The surface covered by the nanobody lay on a zinc-responsive transcriptional regulator from Pirellulaceae. It comprised helices bearing both hydrophobic and charged side chains, adjoining loops and the end of the chain.

Target sequence: MSVDERQAKPRFIDMLRVGEAADFLGVCKETLRNWDRSGKLVPKRNPVTGYRYYKQEDLERFFKKVVEERGDA

Starting nanobody: QVQLQESGGGLVQPGGSLRLSCAASGSSFGPYNMGWYRQTPGNQRELVATISSFGRTLYADSLKGRFTISRENAENTVYLQMNSLKPEDTAIYYCKYFRLEGFGSNEDYWGQGTQVTVSS

Folding the sequences together gives this model.
């Protein structure tokens, strides 16, 4: 149950937290943190909490790019 | 090692439906993705849809709404429900198992492909 029970912050309503983003891409959360550190996939940060947030379209674009770079058989 | 077994292809008239399935067996370490790609002669394989081990779906833009990917949680089986099929959907459909983590594509696994033919 991860329904947003607290008052939504408008700038992050349509964004995925690191756990949701990891689920979207099918990776561990630590992988996303490593990609942030290396600059491979950089999230926005909530300036109050410091938490990472990702736009779904950025995740989709990233996913498609990685799939294309790994090639088809 | 992961092994994939595909089924469900065949010949169907335009406007018809088919359901493809792909069962994965073997061991996996951590989260993964499964999905469907398709290929016509002389062209590269193109993404159709993916689903993560946690159930998140992603579709090629042109196919959204006609095709639905789903999975059975306990069996590592994914399905592609294809509705309102058109002749341009004729292709070999491949199941893929992959993880975005790790180096290169050496942990990618492909099925042998199943033919879908949409012909009047």
């Amino acid at each position: 149950m991860s329904v947003d029970e607290r008052q939504a912050k408008p700038r992050f309503i349509d964004m995925l937290r690191v756990g949701e983003a990891a689920d979207f891409l099918g990776v561990c959360k630590e992988t996303l943190r490593n990609w942030d550190r290396s600059g491979k996939l950089v999230p926005k940060r909530n300036p109050v909490t410091g938490y990472r947030y990702y736009k779904q379209e950025d995740l989709e674009r990233f996913f498609k790019k990685v799939v294309e770079e790994r090639g088809d058989a | 090692q992961v092994q994939l077994q595909e089924s469900g292809g065949g010949l169907v008239q335009p406007g018809g439906s088919l359901r493809l399935s792909c069962a994965a067996s073997g061991s996996s370490f951590g989260p993964y993705n499964m999905g469907w790609y398709r290929q016509t002669p002389g062209n590269q394989r193109e993404l159709v849809a993916t689903i993560s081990s946690f159930g998140r779906t992603l579709y090629a833009d042109s196919l959204k709404g006609r095709f639905t990917i789903s999975r059975e949680n306990a069996e590592n089986t994914v399905y592609l429900q294809m509705n309102s099929l058109k002749p341009e959907d004729t292709a070999i459909y491949y199941c893929k198992y992959f993880r975005l983590e790790g180096f290169g594509s050496n942990e990618d696994y492909w099925g042998q492909g199943t033919q879908v033919t949409v012909s009047s």

All structures and outcomes came from computational prediction, and none was confirmed by experiment. Numbering is sequential along each chain, not by an antibody scheme. Mutations always refer to the binder, and each trial was compared with the parent sequence, the best design up to that point. The first parent had no reliably modelled binding mode.

Trial 1, E101W/G104W in CDR3, gave a poorer predicted binder. Neither it nor the parent could be placed reliably on the target, so no contacts explained the drop.

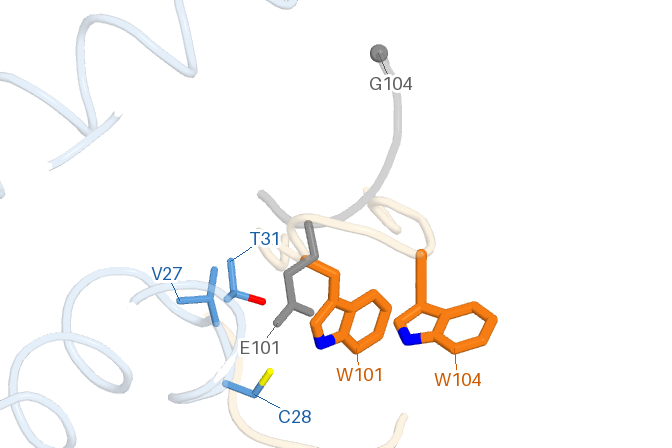
E101W/G104W near target Val27, Cys28 and Thr31, with old side chains gray, new ones orange and target residues blue. Throughout, dashed lines are the polar contacts of just the one model drawn; the discussion ignores those that don't recur across predictions.

In trial 2, T57I in CDR2 left predicted affinity about the same. The isoleucine found no consistent partner on the target and was not kept.

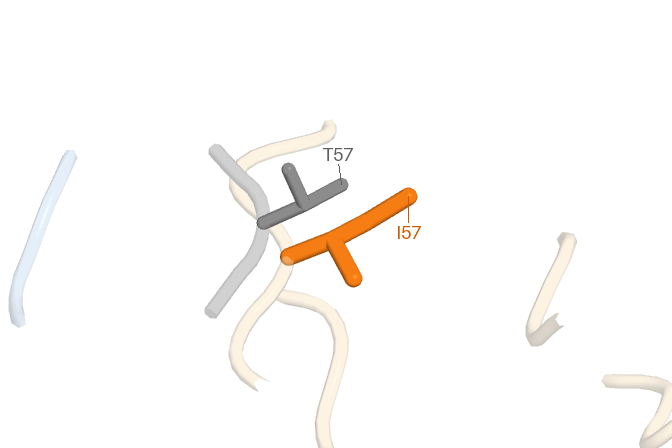
T57I, with no target residue close enough to draw.

With R56Y in CDR2, trial 3 produced a better predicted binder. A defined binding mode emerged, with the tyrosine against target Phe24, Glu60 and Phe63. An aromatic ring probably suited the phenylalanines better than a flexible, charged arginine. This became the parent sequence.

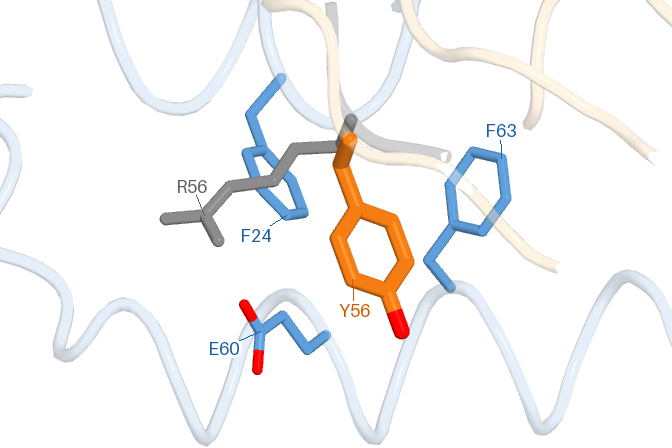
R56Y with target Phe24, Glu60 and Phe63, the old binder superimposed on the new pose.

Trial 4 introduced F98W/F103L in CDR3, and predicted affinity was higher. Binder Phe98 had touched only target Val67, whereas the larger tryptophan spanned Phe63, Val66, Val67 and Arg70. Leu103 merely grazed Val66 and Arg70, where phenylalanine had packed. The binder also shifted, moving its Leu100 from target Phe63 to Val27. Broader coverage by tryptophan may have helped, though neither mutation was tested alone. Both were carried forward.

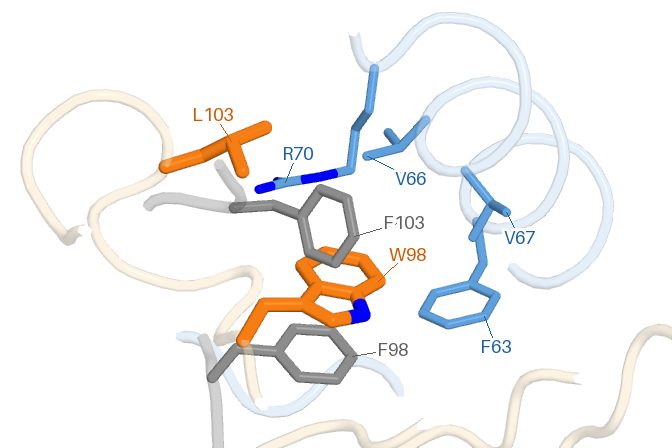
F98W/F103L with target Phe63, Val66, Val67 and Arg70.

For trial 5, F54W/Y56L/D108E, predicted affinity was essentially unchanged. In a shifted pose, binder Trp54 reached beyond target Phe24 to Leu25, Glu60 and Phe63 and hydrogen-bonded to Glu60, while Leu56 gave up Phe63. Glu108 in CDR3 preserved the salt bridge to target Arg70. Gains and losses perhaps cancelled, and the parent stayed.

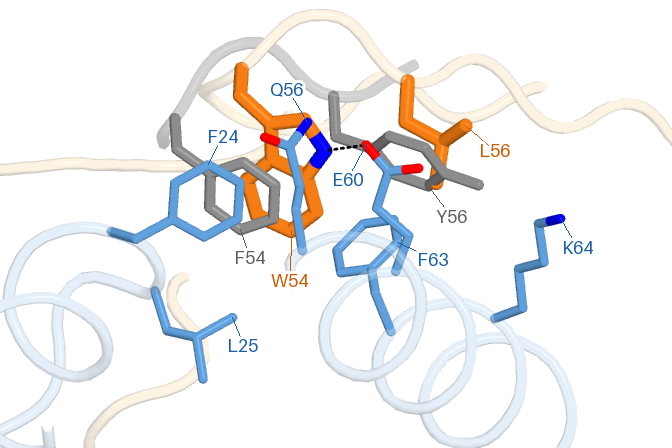
F54W/Y56L with target Phe24, Leu25, Glu60 and Phe63.

W98Q/L100M made trial 6 a much poorer predicted binder. Of the tryptophan's partners, glutamine retained only target Arg70. Methionine gained target Phe63 but lost the leucine's contacts with Leu25, Trp35 and Phe62. Reduced hydrophobic packing was a plausible cause.

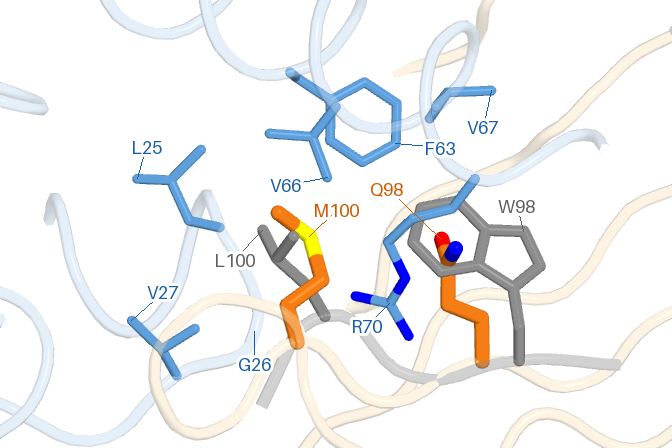
W98Q/L100M with target Leu25, Val27, Phe63, Val66, Val67 and Arg70.

Trial 7, S53P/F54Y/E101D, had higher predicted affinity. Binder Pro53 rested on target Asp23 and Gly26, where serine had made only glancing contact. Tyr54 extended from target Phe24 to Leu16, Glu20 and Asp23, forming a backbone-to-backbone hydrogen bond with Asp23. Asp101 kept the hydrogen bond to target Thr31, lost that to Cys28 and touched Trp35. Binder Asn33 and Leu100 also gained hydrogen bonds to the backbone of target Leu25 and Gly26, respectively, suggesting a closer fit along this loop. All three mutations entered the parent sequence.

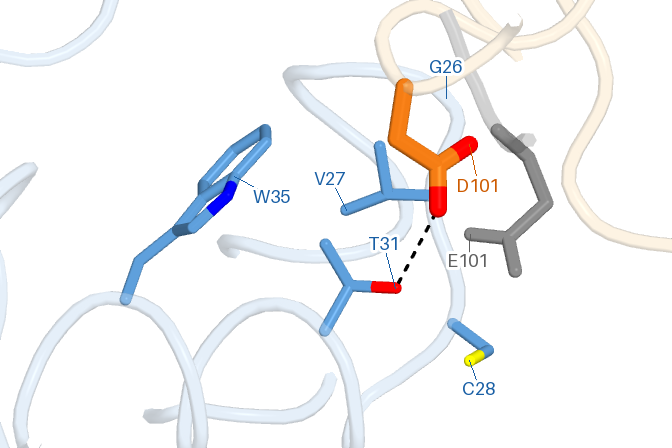
E101D with target Gly26, Val27, Cys28, Thr31 and Trp35.

Predicted affinity was lower in trial 8, P53S/G102D/D108E. Serine traded the proline's packing for a hydrogen bond to the target Asp23 backbone. Binder Gly102 had bonded through its backbone to target Arg70, but aspartate instead met Thr31, Asn34 and Trp35. Glu108 kept the salt bridge. Binder Leu100 lost target Leu25, Phe62 and Phe63, which may have outweighed the new polar contacts.

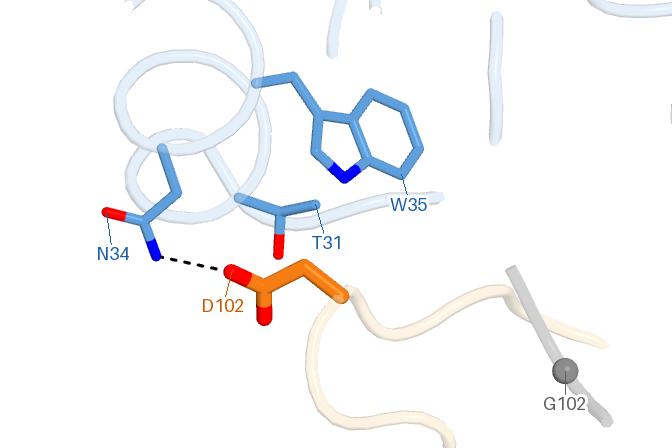
G102D with target Thr31, Asn34 and Trp35, the old binder superimposed on the new pose.

Trial 9 combined S52I/Y56Q/K96E and was a far poorer predicted binder. No reliable binding mode remained. In the parent, Ser52 had hydrogen-bonded to the backbone of target Asp23 and Phe24, Tyr56 had covered the phenylalanines, and Lys96 in CDR3 had paired with target Asp72. The mutations removed a hydroxyl, removed a ring and reversed a charge, and any could have been responsible.

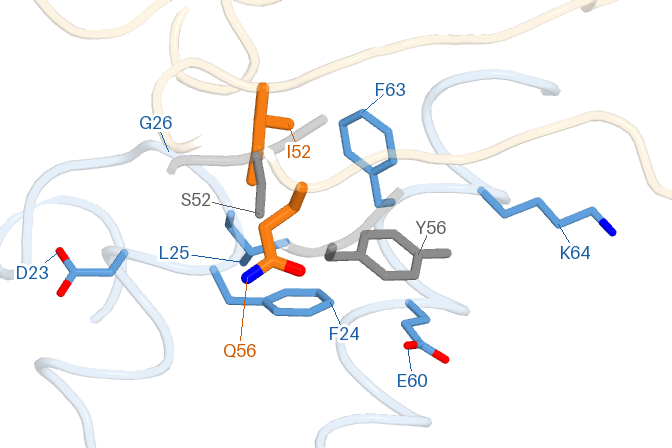
S52I/Y56Q with target Asp23, Phe24, Glu60 and Phe63.

In trial 10, Y54F/D108E gave much lower predicted affinity. The binder could no longer be placed with confidence. Since Glu108 had maintained the Arg70 salt bridge in earlier trials, suspicion fell on the loss of the Tyr54 hydroxyl. The contacts did not explain this, as the tyrosine's hydrogen bond used its backbone, and earlier parents had accommodated Phe54.

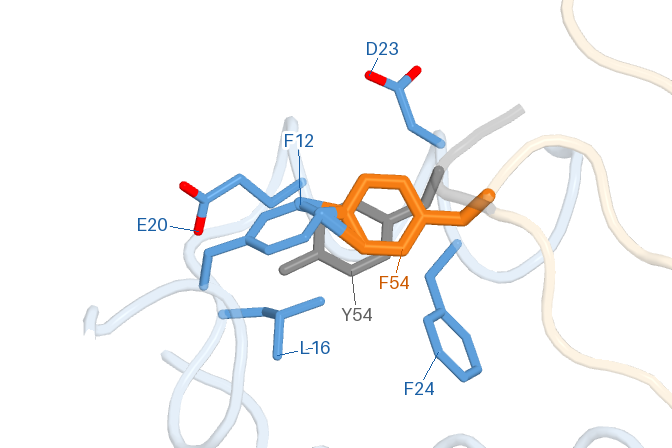
Y54F with target Leu16, Glu20, Asp23 and Phe24.

Y56L/K96L/G104N, in trial 11, yielded a far poorer predicted binder. Leu56 kept the tyrosine's partners, but Leu96 lost the salt bridge to target Asp72, and Asn104 made no lasting contact where glycine had brushed Arg70. Binder Asn33 and Ser52 also lost hydrogen bonds to the backbone of target Leu25 and Phe24. The missing polar anchors offered a likely explanation.

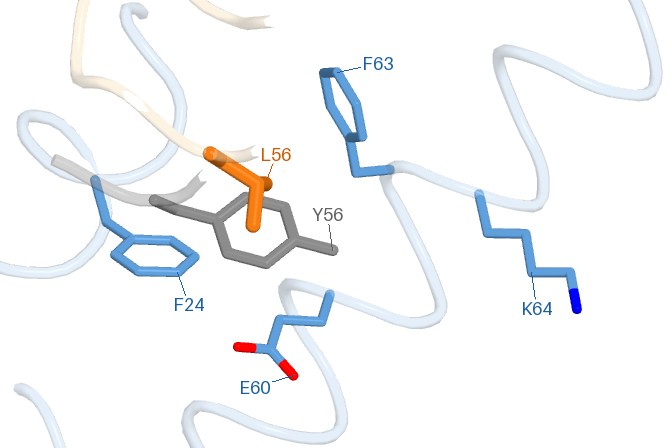
Y56L with target Phe24, Glu60, Phe63 and Lys64.

Trial 12 made the single mutation S52E, and predicted affinity was far lower. The model no longer found a dependable pose. Serine had sat against target Phe24, bonded to backbone there and at Asp23. Glutamate was probably too long, could not donate a hydrogen bond, and brought negative charge near Asp23.

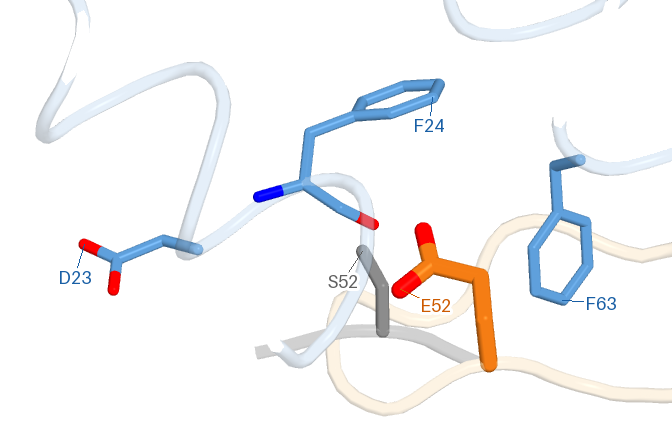
S52E with target Asp23, Phe24 and Phe63.

Trial 13, T50I/S52T/L103F, was a better predicted binder. In CDR2, Ile50 packed against target Phe63 and Val67, where threonine had scarcely reached Phe63. Thr52 kept the hydrogen bond to the Phe24 backbone, lost that to Asp23 and added contact with Phe63. Position 103 had no consistent partner before or after. Binder Asp101 gained a bond to the target Cys28 backbone, while Trp98 left Phe63. Added nonpolar contact from CDR2 seemed the likeliest benefit, and all three mutations were carried forward.

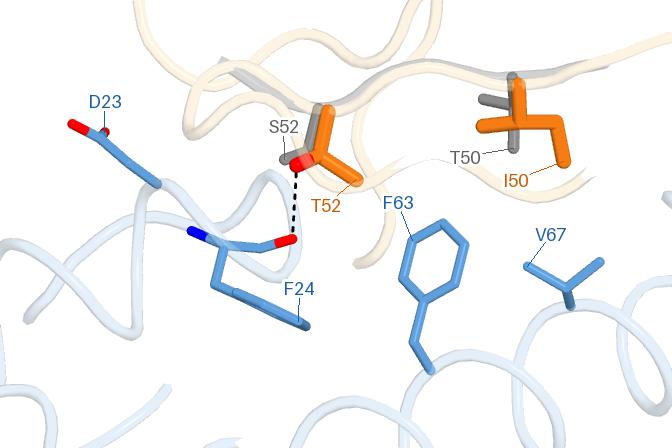
T50I/S52T with target Asp23, Phe24, Phe63 and Val67.

Predicted affinity was much lower for Y54F/G102D/D108T in trial 14. The binding mode became uncertain. Besides removing the Tyr54 hydroxyl, the mutations put a charge on a glycine that had skimmed target Arg70 and removed the acid paired with that arginine. Their effects could not be separated.

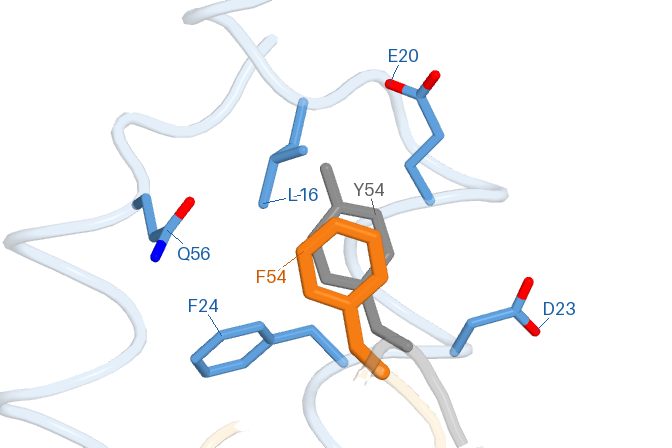
Y54F with target Leu16, Glu20, Asp23 and Phe24.

In trial 15, Y54H/L100F gave a far poorer predicted binder. Again no pose was trustworthy. Histidine may have covered the tyrosine's site around target Leu16 and Phe24 less well, or phenylalanine may have crowded the space that leucine filled among target Leu25, Phe63 and Val66.

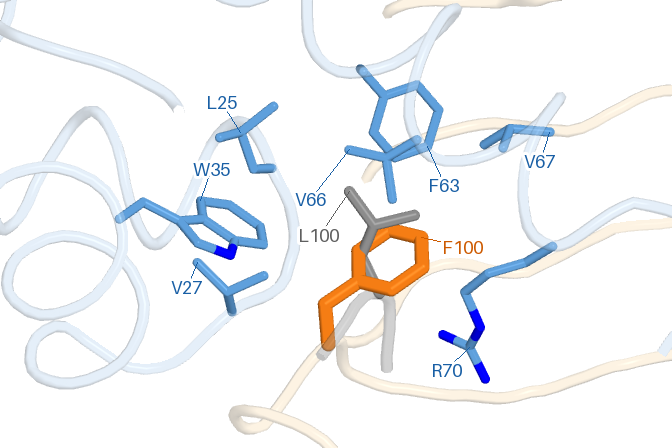
L100F with target Leu25, Val27, Phe63 and Val66.

Trial 16 tested L100M alone, and predicted affinity was lower. Methionine retained the leucine's packing and its backbone bond to target Gly26, and even added Val27, while binder Leu47 lost target Ala73. The contacts gave little explanation, though branched, less flexible leucine may have fitted better.

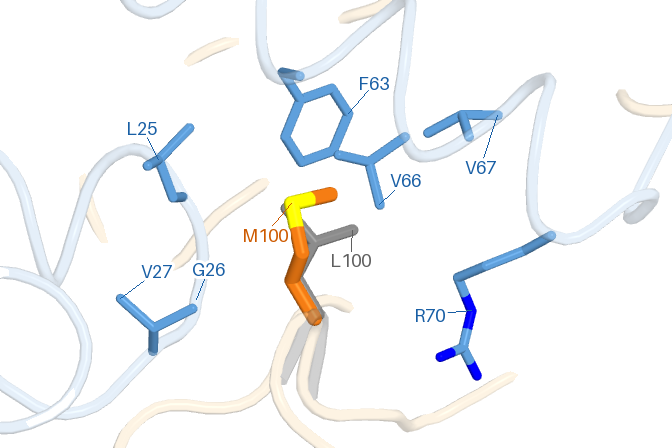
L100M with target Leu25, Gly26, Val27, Phe63 and Val66.

Y54F/Y56R made trial 17 a much poorer predicted binder. Both tyrosines had touched target Phe24, and without them no reliable pose was found. This agreed with trial 3 and the other Y54F variants, without apportioning the loss.

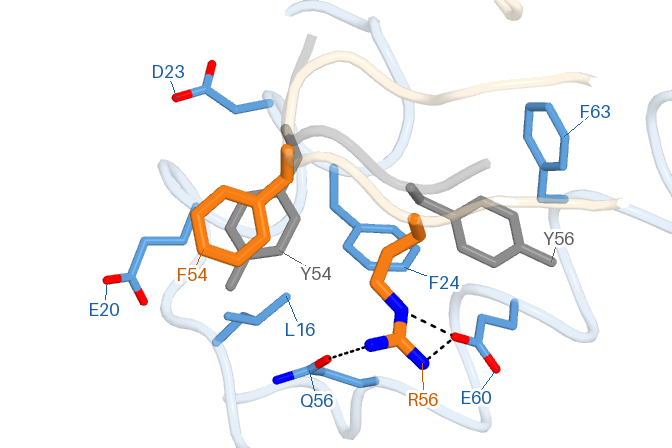
Y54F/Y56R with target Leu16, Glu20, Asp23, Phe24, Glu60 and Phe63.

The best design overall came from trial 13. It carried T50I/S52T/S53P/F54Y/R56Y/F98W/E101D and was a far better predicted binder than the start, with a confidently modelled interface.

Final nanobody: QVQLQESGGGLVQPGGSLRLSCAASGSSFGPYNMGWYRQTPGNQRELVAIITPYGYTLYADSLKGRFTISRENAENTVYLQMNSLKPEDTAIYYCKYWRLDGFGSNEDYWGQGTQVTVSS

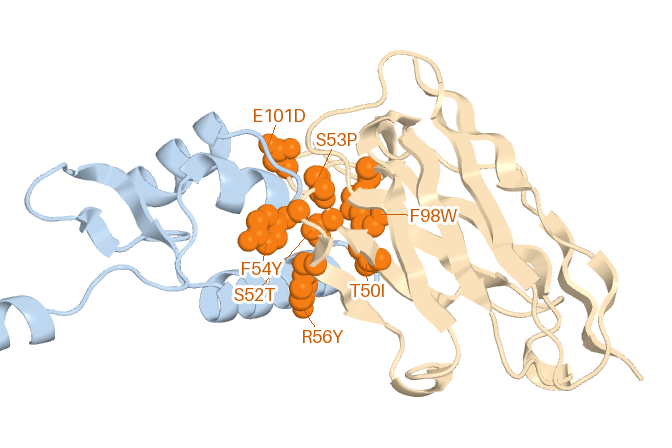
The final complex, with the target pale blue, the binder pale orange and side chains that differ from the start as orange spheres.

The predictions favored hydrophobic and aromatic coverage of target Phe24, Leu25, Phe63, Val66 and Val67. In CDR2, this meant isoleucine at 50, a small hydroxyl-bearing residue at 52, proline at 53 and tyrosines at 54 and 56, with binder Leu58 alongside. In CDR3, leucine was preferred at 100. Tryptophan at 98 came with an early gain but was not among the main final contacts. Only the preferences at 52, 56 and 100 had support from single mutations.

Polar contacts framed this patch. Binder Asn33, Thr52, Tyr54, Leu100 and Asp101 hydrogen-bonded to target backbone between Asp23 and Cys28, and Asp101 also bonded to Thr31. Near the target's C-terminus, the models favored a base at binder position 96 for target Asp72 and an acid at 108 for Arg70, although each also lay near a like charge. Framework residues Tyr37 and Leu47 met target Asp72 and Ala73.

The predictions argued against glutamate at 52, arginine at 56 and methionine at 100. On the weaker evidence of combined mutations, they also disfavored glutamine at 98, aspartate at 102, removing either salt bridge, and replacing Tyr54 once the surrounding contacts had formed.